Reshaping a nanobody against ferrous iron transport protein A

The target was bacterial ferrous iron transport protein A: MTLNELKAGQSCKINAVNGSGALRDRLLDMGLTPGTKVALRKIAPMGDPIQVTLRGYELTLRVDDAKSIEIEKEA

The starting binder was a nanobody of 124 residues: DVQLVESGGGLVHPGGSLRLSCAASGRTISDLAMGWFRQAPGKDREFVAAISWNGGFTYYADSVQGRFTISRDNDKNSVYLQMNSLKPEDTAVYYCAAEPFLFLPDRPRFYDYWGRGTQVTVSS

A model of the two together, with the target as the first chain:
């Protein structure tokens, strides 16, 4: 499943970051790397963007970009 | 490939208000997250406020929460900071900044584009 499919209050572990170019590089630089634990905190009222937490900070990303991040859902 | 120019700074008495503007040129800001940072003399640059692409999320430093309001007008290619109930501690140079790709609101190193700043002085 991909990060955009996570619901608010749920957590996951990243399996892979797909795609290429500057967006992928920025995702990896910000710590969205395989094995990283991520929690979905909020979804904006229009369903986009989404706010996650990882490594002690908050990251907001677009739903389209979250589709490139493969995850394993956690309890 | 975007140029940011702040305006609206000045001298104001404690308790007063100012509205800062940040005008962008070179590209539209519709796909940029936008932020305001400030730096007082002898201090590190600190986060003030930030806003996502379409305004779906806004973020504020604890020290300004409830007093400052960030907004954006993508039609005018501009971002604003309404500053109310100003205190001497708010005295600083205020910088407009933009973050492409992703949005990490309070980390200045992830903002690729910066304005030159506008001075705000809150003094009796």
């Amino acid at each position: 499943m991909t990060l955009n499919e996570l619901k608010a209050g749920q957590s996951c572990k990243i399996n892979a970051v797909n795609g290429s170019g500057a967006l992928r590089d920025r995702l990896l630089d910000m710590g969205l790397t395989p094995g990283t634990k991520v929690a979905l905190r909020k979804i904006a009222p229009m369903g986009d963007p989404i706010q996650v937490t990882l490594r002690g900070y908050e990251l907001t990303l677009r739903v389209d970009d979250a589709k490139s991040i493969e995850i394993e859902k956690e309890a | 490939d975007v140029q940011l120019v702040e305006s609206g700074g000045g001298l104001v008495h404690p308790g007063g208000s100012l509205r800062l503007s940040c005008a962008a040129s070179g590209r539209t800001i519709s796909d940029l997250a936008m932020g305001w940072f400030r730096q007082a003399p002898g201090k590190d640059r600190e986060f003030v406020a930030a806003i996502s692409w379409n305004g779906g999320f806004t973020y504020y430093a604890d020290s300004v929460q409830g007093r400052f309001t960030i907004s954006r007008d993508n039609d005018k290619n501009s971002v604003y900071l309404q500053m109310n109930s100003l205190k001497p501690e708010d005295t600083a140079v205020y910088y407009c900044a933009a973050e492409p790709f992703l949005f990490l609101p309070d980390r200045p190193r992830f903002y690729d584009y910066w304005g030159r700043g506008t001075q705000v002085t809150v003094s009796s």

The site had two parts. On the target's helices, Leu23, Leu27 and Met30 formed a hydrophobic patch beside Arg26 and Asp29, and the binder's CDR3 loop lay there. Next to it, CDR2 covered target strands and loops around Pro49, Gln51 and Thr60. Numbering is sequential along each chain, with no antibody scheme.

Every structure and binding outcome here was computed, with no measured affinity behind it. In each round, a script made substitutions in the best binder so far, the incumbent, and the variant was compared with it.

Round one made p.Arg107Ile in CDR3, where the arginine grazed target Tyr57. This was expected to weaken the complex, and the starting design stayed. The variant could not be placed reliably, which so faint a contact did not explain.

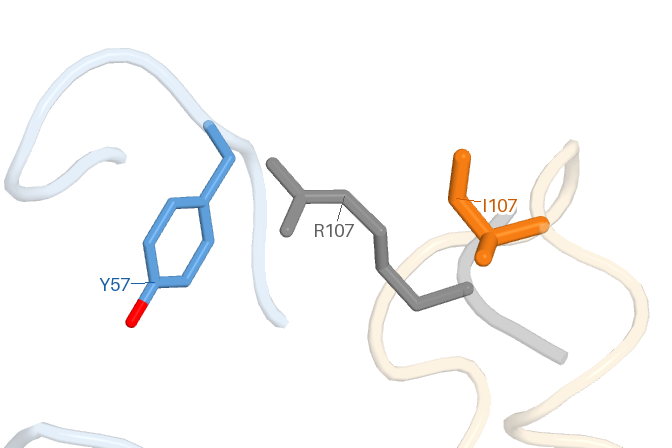
Here p.Arg107Ile is shown near Tyr57, with the old side chain gray, the new one orange and target residues blue. In every panel, a dashed line is a polar contact in that particular model; the description keeps to bonds found in a majority of the models.

Round two combined p.Gly56Glu in CDR2 with p.Leu102Pro and p.Pro108Glu in CDR3. Gly56 brushed target Ala44 and Pro45, Leu102 lay against Arg26, Leu27 and Met30, and Pro108 had no lasting contact. With these in place, predicted binding was stronger, and all three were carried forward. Glu56 hydrogen-bonded to the target's Met46 backbone, Pro102 met Leu23, Leu27 and Leu61, and Glu108 stayed clear. The added bond or a reshaped loop may have helped, but the credit could not be divided.

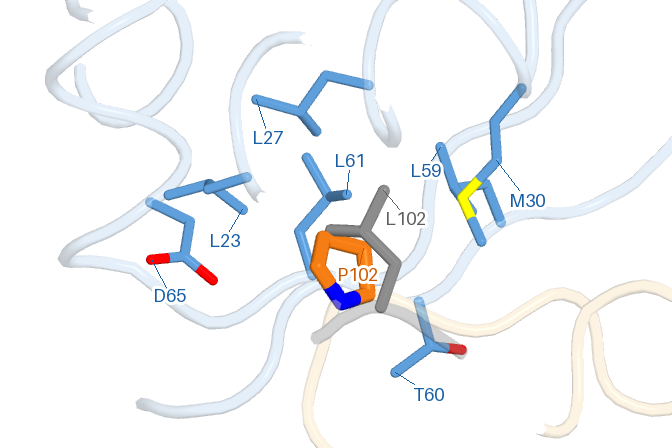
The p.Leu102Pro substitution is shown among target Leu23, Leu27 and Leu61.

Round three paired p.Phe57Ile with p.Arg107Ile. The binder's Phe57 covered target Lys42, Ala44, Pro49, Ile50 and Gln51, while Arg107 rested on target Tyr57. The forecast was a large impairment, with no dependable binding geometry. A branched side chain may cover that surface less well than a flat ring, though p.Arg107Ile had already fared poorly alone.

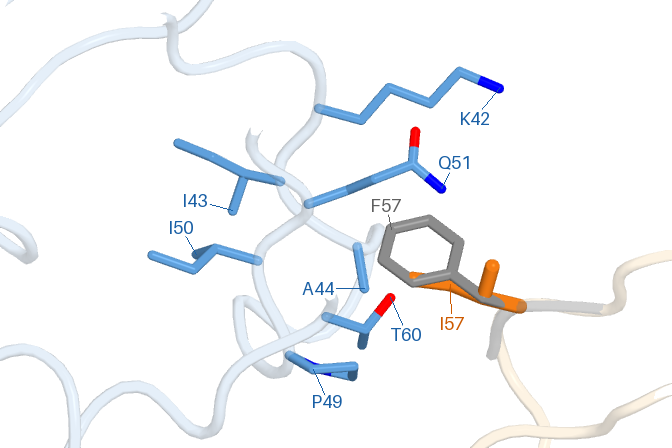
Overlaid on the earlier pose, p.Phe57Ile faces target Lys42, Ala44 and Pro49.

Round four brought p.Trp53Met, p.Phe57His and p.Glu99Ile. Trp53, in CDR2, spanned target Pro49 and Thr60 through Arg62, Phe57 lay as before, and Glu99, in CDR3, formed a salt bridge with Arg26. When these went in, predicted affinity fell sharply and the pose became uncertain. Lost hydrophobic surface, the lost charge, or both could have been responsible.

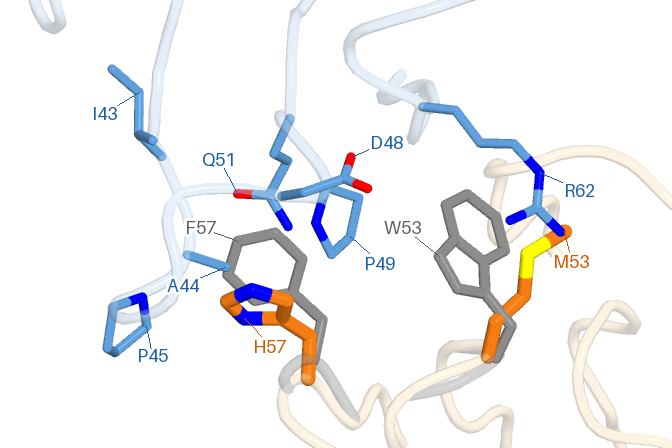
Overlaid on the earlier pose, p.Phe57His and p.Trp53Met face target Ala44, Pro49 and Arg62.

Round five tried p.Phe57Leu and p.Phe110Met, replacing the ring over target Ala44 and Pro49 and a CDR3 ring against Arg26, Asp29 and Met30. There was reason to expect much weaker binding. No convincing complex emerged, perhaps because flexible side chains replaced flat, rigid ones.

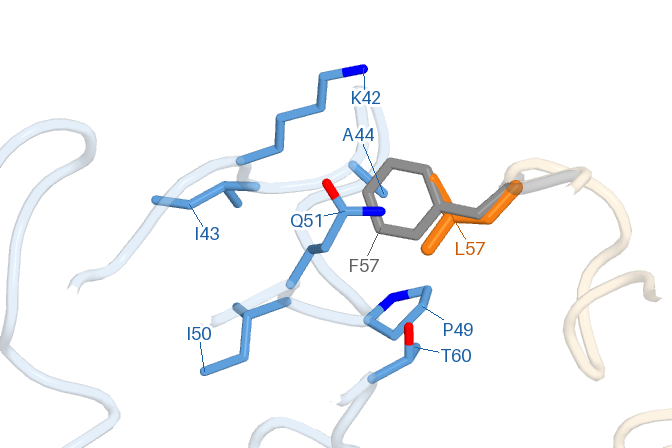
Overlaid on the earlier pose, p.Phe57Leu faces target Ala44, Pro49 and Gln51.

Round six joined p.Leu32Lys and p.Asp112Gln. Leu32, in CDR1, skimmed target Arg62, and Asp112, in CDR3, was salt-bridged to Arg26. The variant's modelled binding was judged far worse, and its placement was unresolved. Adding a positive charge near one arginine and removing a negative one from another were both plausible costs.

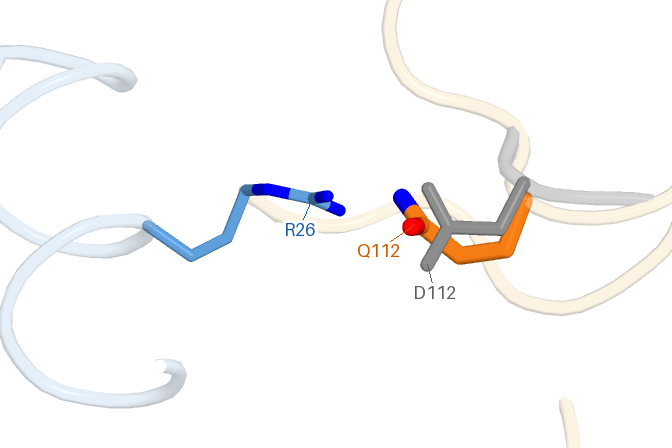
Overlaid on the earlier pose, p.Asp112Gln sits beside target Arg26.

Round seven made p.Phe101Leu and p.Phe110Met in CDR3. Phe101 lay on target Ala22, Leu23 and Arg26, and Phe110 on Arg26, Asp29 and Met30. The pair was expected to leave the complex about unchanged, so the incumbent stayed. Leu101 touched Arg62 instead, while Met110 kept the Met30 contact and hydrogen-bonded to Arg26 through its backbone. Since methionine was tolerated here, p.Phe57Leu became the likelier culprit in round five.

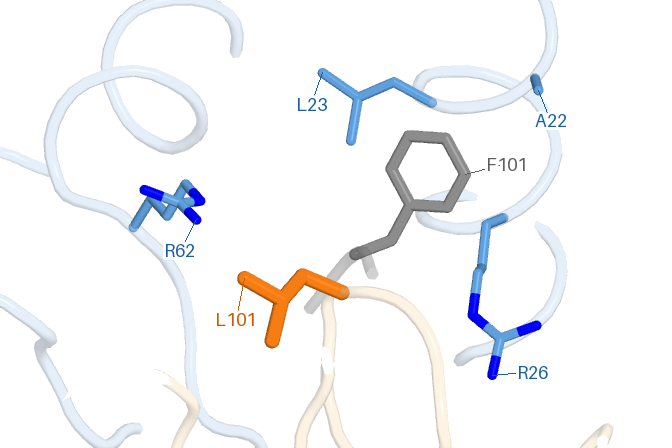
The p.Phe101Leu substitution is shown with target Ala22, Leu23, Arg26 and Arg62.

Round eight introduced p.Asp31Pro and p.Glu56Ile. The backbone of Asp31, in CDR1, hydrogen-bonded to target Arg62, and Glu56 bonded to the Met46 backbone. With both substitutions, computed binding was weaker and the pose doubtful. Proline may have distorted CDR1, and an isoleucine side chain cannot hydrogen-bond.

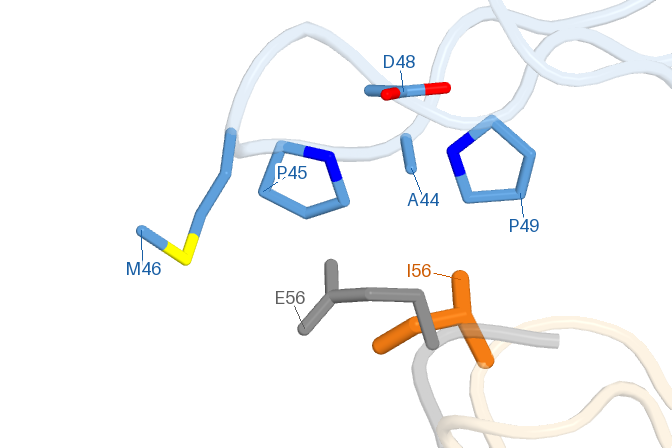
The p.Glu56Ile substitution is shown near target Ala44, Met46 and Pro49.

Round nine made p.Pro105Thr, at a CDR3 position only glancing off target Glu58. The prediction was a large improvement, and this became the incumbent. Thr105 itself just brushed Met30 and Leu59, but other contacts shifted. The binder's Tyr59 gained a hydrogen bond to the Thr60 backbone, the Phe101 backbone replaced that of Asp31 in bonding to Arg62, and Pro102 left Leu23 and Leu27 for Arg62. Removing proline's constraint probably let the loop settle differently.

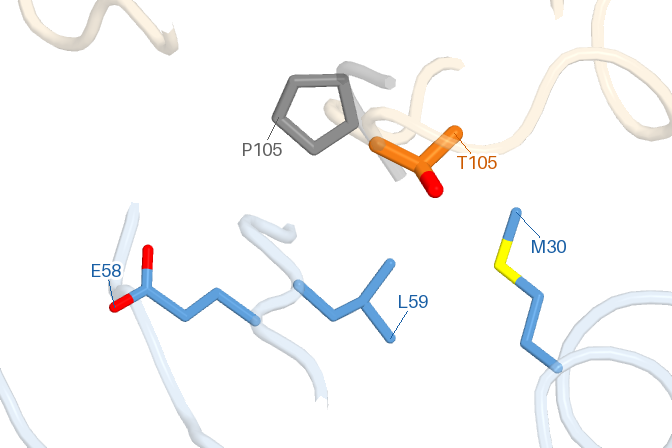
The p.Pro105Thr substitution is shown with target Met30, Glu58 and Leu59.

Round ten tried p.Pro102Gly, removing the ring now resting on target Arg62. Predicted affinity fell. Gly102 made only faint contact, the Phe101 bond to Arg62 reverted to Asp31, and Trp53 lost touch with Thr60 and Leu61. Stiffness here apparently supported the surrounding contacts.

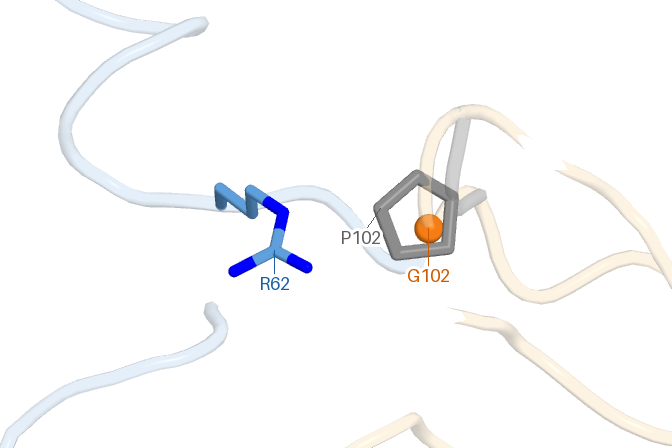
The p.Pro102Gly substitution is shown beside target Arg62.

Round eleven revisited p.Arg107Ile, with the arginine now lying against target Tyr57. There was reason to expect far weaker binding, and no trustworthy pose was found. Arginine can stack on an aromatic ring and hydrogen-bond to it through the hydroxyl, which isoleucine presumably could not replace.

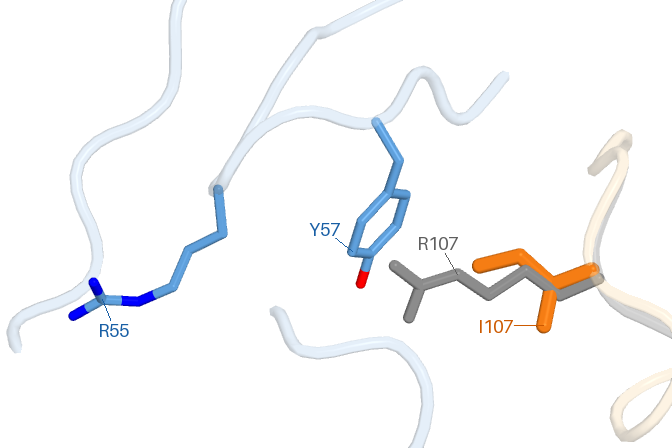
The p.Arg107Ile substitution is shown with target Arg55 and Tyr57.

Round twelve combined p.Asn54Arg in CDR2 with p.Arg109Asn in CDR3. Asn54 lightly touched target Asp48 and Pro49, and Arg109 grazed Asp29. Modelled binding was judged much worse, with no settled geometry. Those light contacts did not explain so large a drop.

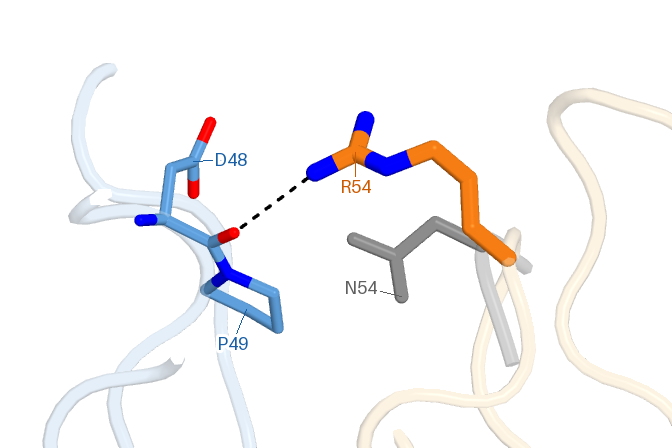
The p.Asn54Arg substitution is shown near target Asp48 and Pro49.

Round thirteen made p.Phe103Asp and p.Arg107Tyr. Phe103, which originally lay along target Thr60, by now sat among Leu23, Arg26, Leu27, Met30, Leu59 and Leu61, while Arg107 still met Tyr57. The pair was expected to weaken the complex greatly, and the model could not place it. Burying a charge among hydrophobic residues was a likely cost, alongside losing the arginine.

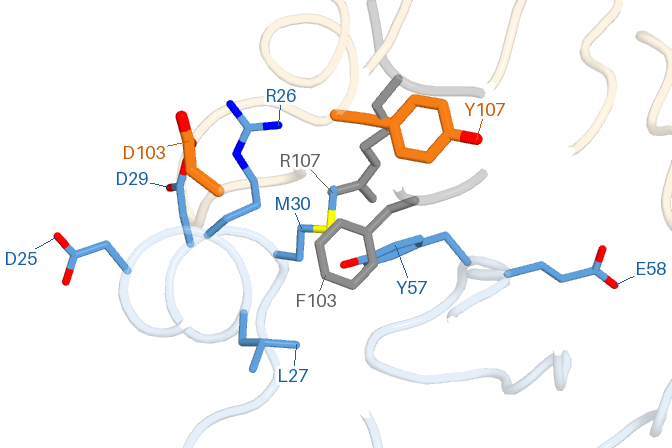
Overlaid on the earlier pose, p.Phe103Asp and p.Arg107Tyr face target Leu27, Met30 and Tyr57.

Round fourteen tested p.Asp112Gly alone, at the salt bridge to target Arg26. With glycine there, predicted binding was far weaker and the pose unreliable. Taken with round six, this suggested that the negative charge mattered.

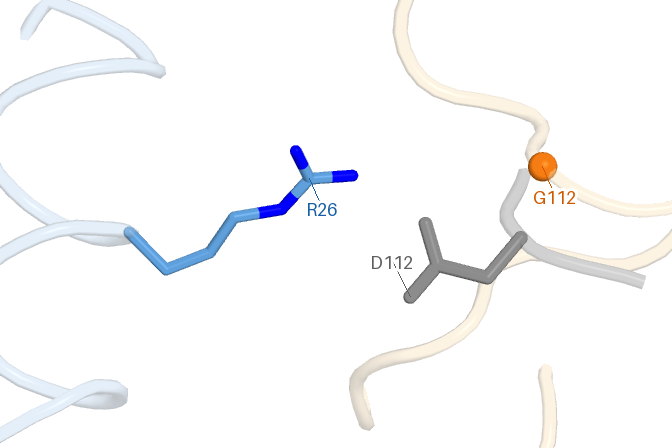
The p.Asp112Gly substitution is shown beside target Arg26.

Round fifteen brought p.Trp53Ala, p.Phe101Trp and p.Thr105Lys. Trp53 spanned target Pro49 to Arg62, Phe101 covered Ala22, Leu23 and Arg26, and Thr105 skimmed Met30 and Leu59. The forecast was a severe impairment, without a credible complex. A cavity at 53, crowding at 101 or a charge near the hydrophobic patch could each have contributed.

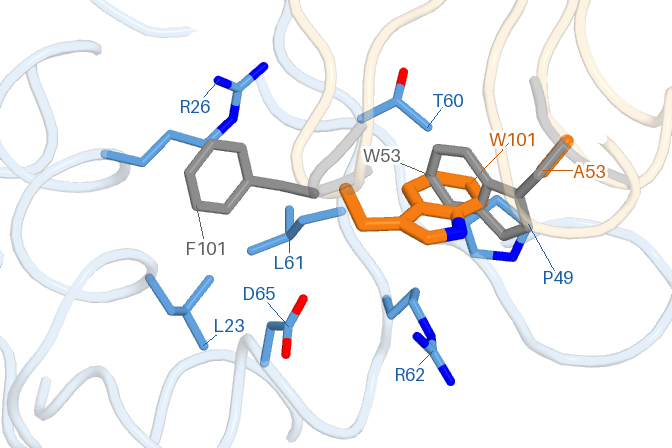
Here p.Phe101Trp and p.Trp53Ala are shown with target Leu23, Arg26, Pro49 and Arg62.

Round sixteen combined p.Glu56Phe, p.Phe103Ala and p.Phe110Tyr. Glu56 touched target Ala44, Phe103 filled the hydrophobic patch, and Phe110 lay on Arg26, Asp29 and Met30. Computed affinity dropped steeply, leaving the binder's position unclear. Alanine may have left the patch underfilled, though it was not tested alone.

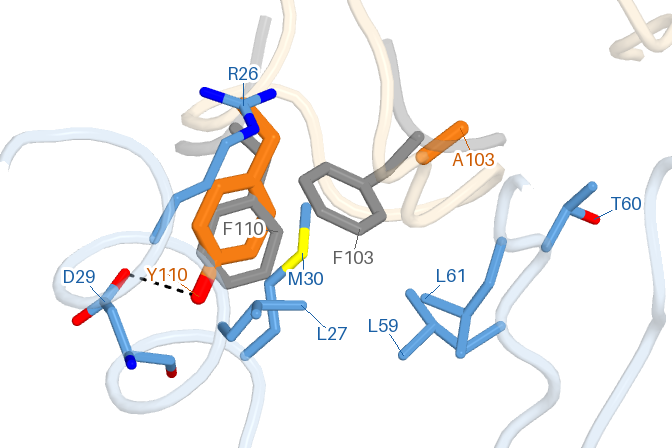
Here p.Phe103Ala and p.Phe110Tyr are shown with target Arg26, Leu27 and Met30.

Round seventeen paired p.Phe103Ile, in that same patch, with p.Asp106Thr, at a CDR3 position lacking steady target contact. There was reason to expect stronger binding, and both were carried forward. Ile103 nestled against target Leu27, Met30 and Leu59, while Thr106 stayed clear. A compact hydrophobic side chain may have fitted better, although an indirect effect of Thr106 remained possible.

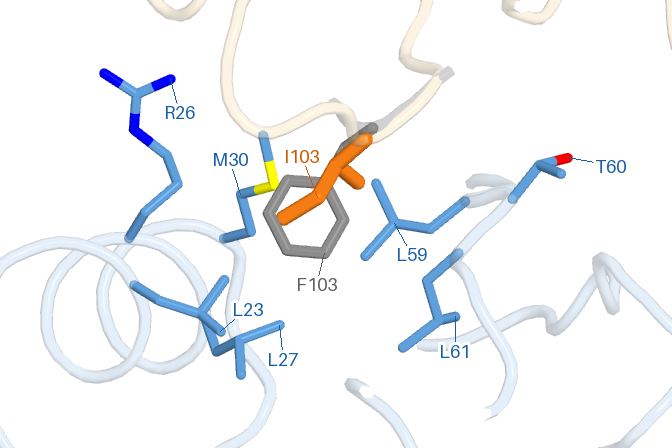
The p.Phe103Ile substitution is shown among target Leu27, Met30 and Leu59.

Round eighteen made p.Pro102Gly, p.Phe110Leu and p.Asp112Gly. Pro102 rested on target Arg62, Phe110 on Arg26, Asp29 and Met30, and Asp112 paired with Arg26. Modelled binding was judged far worse. Leu110 kept Arg26 and Met30, but the Asp112 salt bridge vanished and Trp53 again lost Thr60 and Leu61. A new bridge from the binder's Asp31 to Arg62 evidently did not compensate, and both glycines had already fared poorly alone.

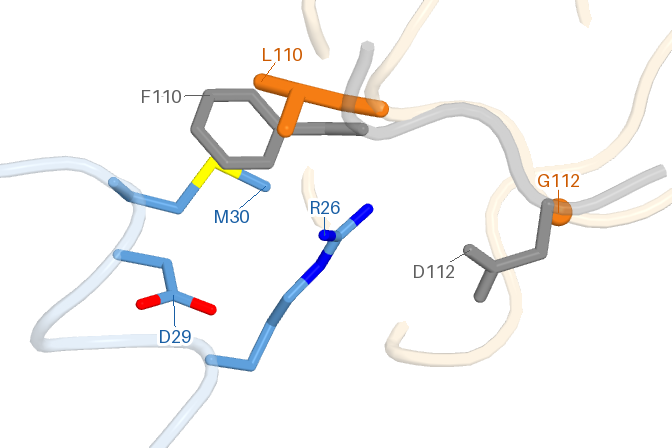
Here p.Phe110Leu and p.Asp112Gly are shown with target Arg26, Asp29 and Met30.

Round nineteen tried p.Ile103Pro, where isoleucine met target Leu27, Met30 and Leu59. This was expected to weaken the complex severely, and no firm pose resulted. Proline probably reached less far into the patch and strained the loop.

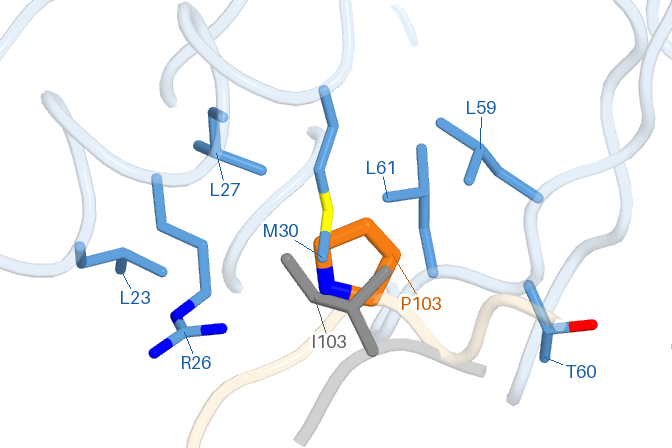
The p.Ile103Pro substitution is shown among target Leu27, Met30 and Leu59.

The best design was therefore that of round seventeen, carrying p.Gly56Glu, p.Leu102Pro, p.Phe103Ile, p.Pro105Thr, p.Asp106Thr and p.Pro108Glu. It was predicted to bind far better than the start, with a confidently modelled interface.

Its sequence was: DVQLVESGGGLVHPGGSLRLSCAASGRTISDLAMGWFRQAPGKDREFVAAISWNGEFTYYADSVQGRFTISRDNDKNSVYLQMNSLKPEDTAVYYCAAEPFPILTTRERFYDYWGRGTQVTVSS

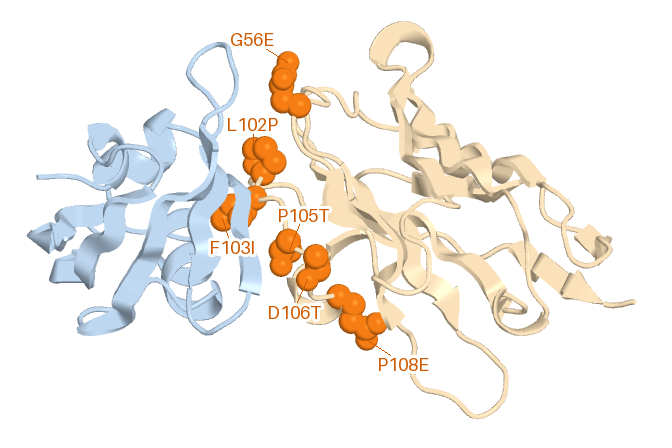
The whole complex is shown with the target pale blue, the binder pale orange and the changed side chains as orange spheres.

So what did this target want? The predictions favored a substantial hydrophobic side chain at binder position 103, against target Leu27, Met30 and Leu59, with isoleucine in the best design. They favored acids facing target Arg26, most clearly Asp112, joined by Glu99. They also favored Arg107 against target Tyr57, and designs that kept the aromatic Trp53 and Phe57 around target Pro49, although those two were never changed alone. The binder's Tyr59 supplied hydrogen bonds to Gln51 and Thr60, and its Arg109 paired with Asp29. Positions 101 and 110 tolerated leucine and methionine together.

Loop shape appeared to matter too, with proline preferred to glycine at 102 and threonine to proline at 105. The changes to avoid, on these predictions, were removing the charge at 112 or 107, shrinking the CDR2 aromatics, and putting proline, or probably a charged or tiny residue, at 103.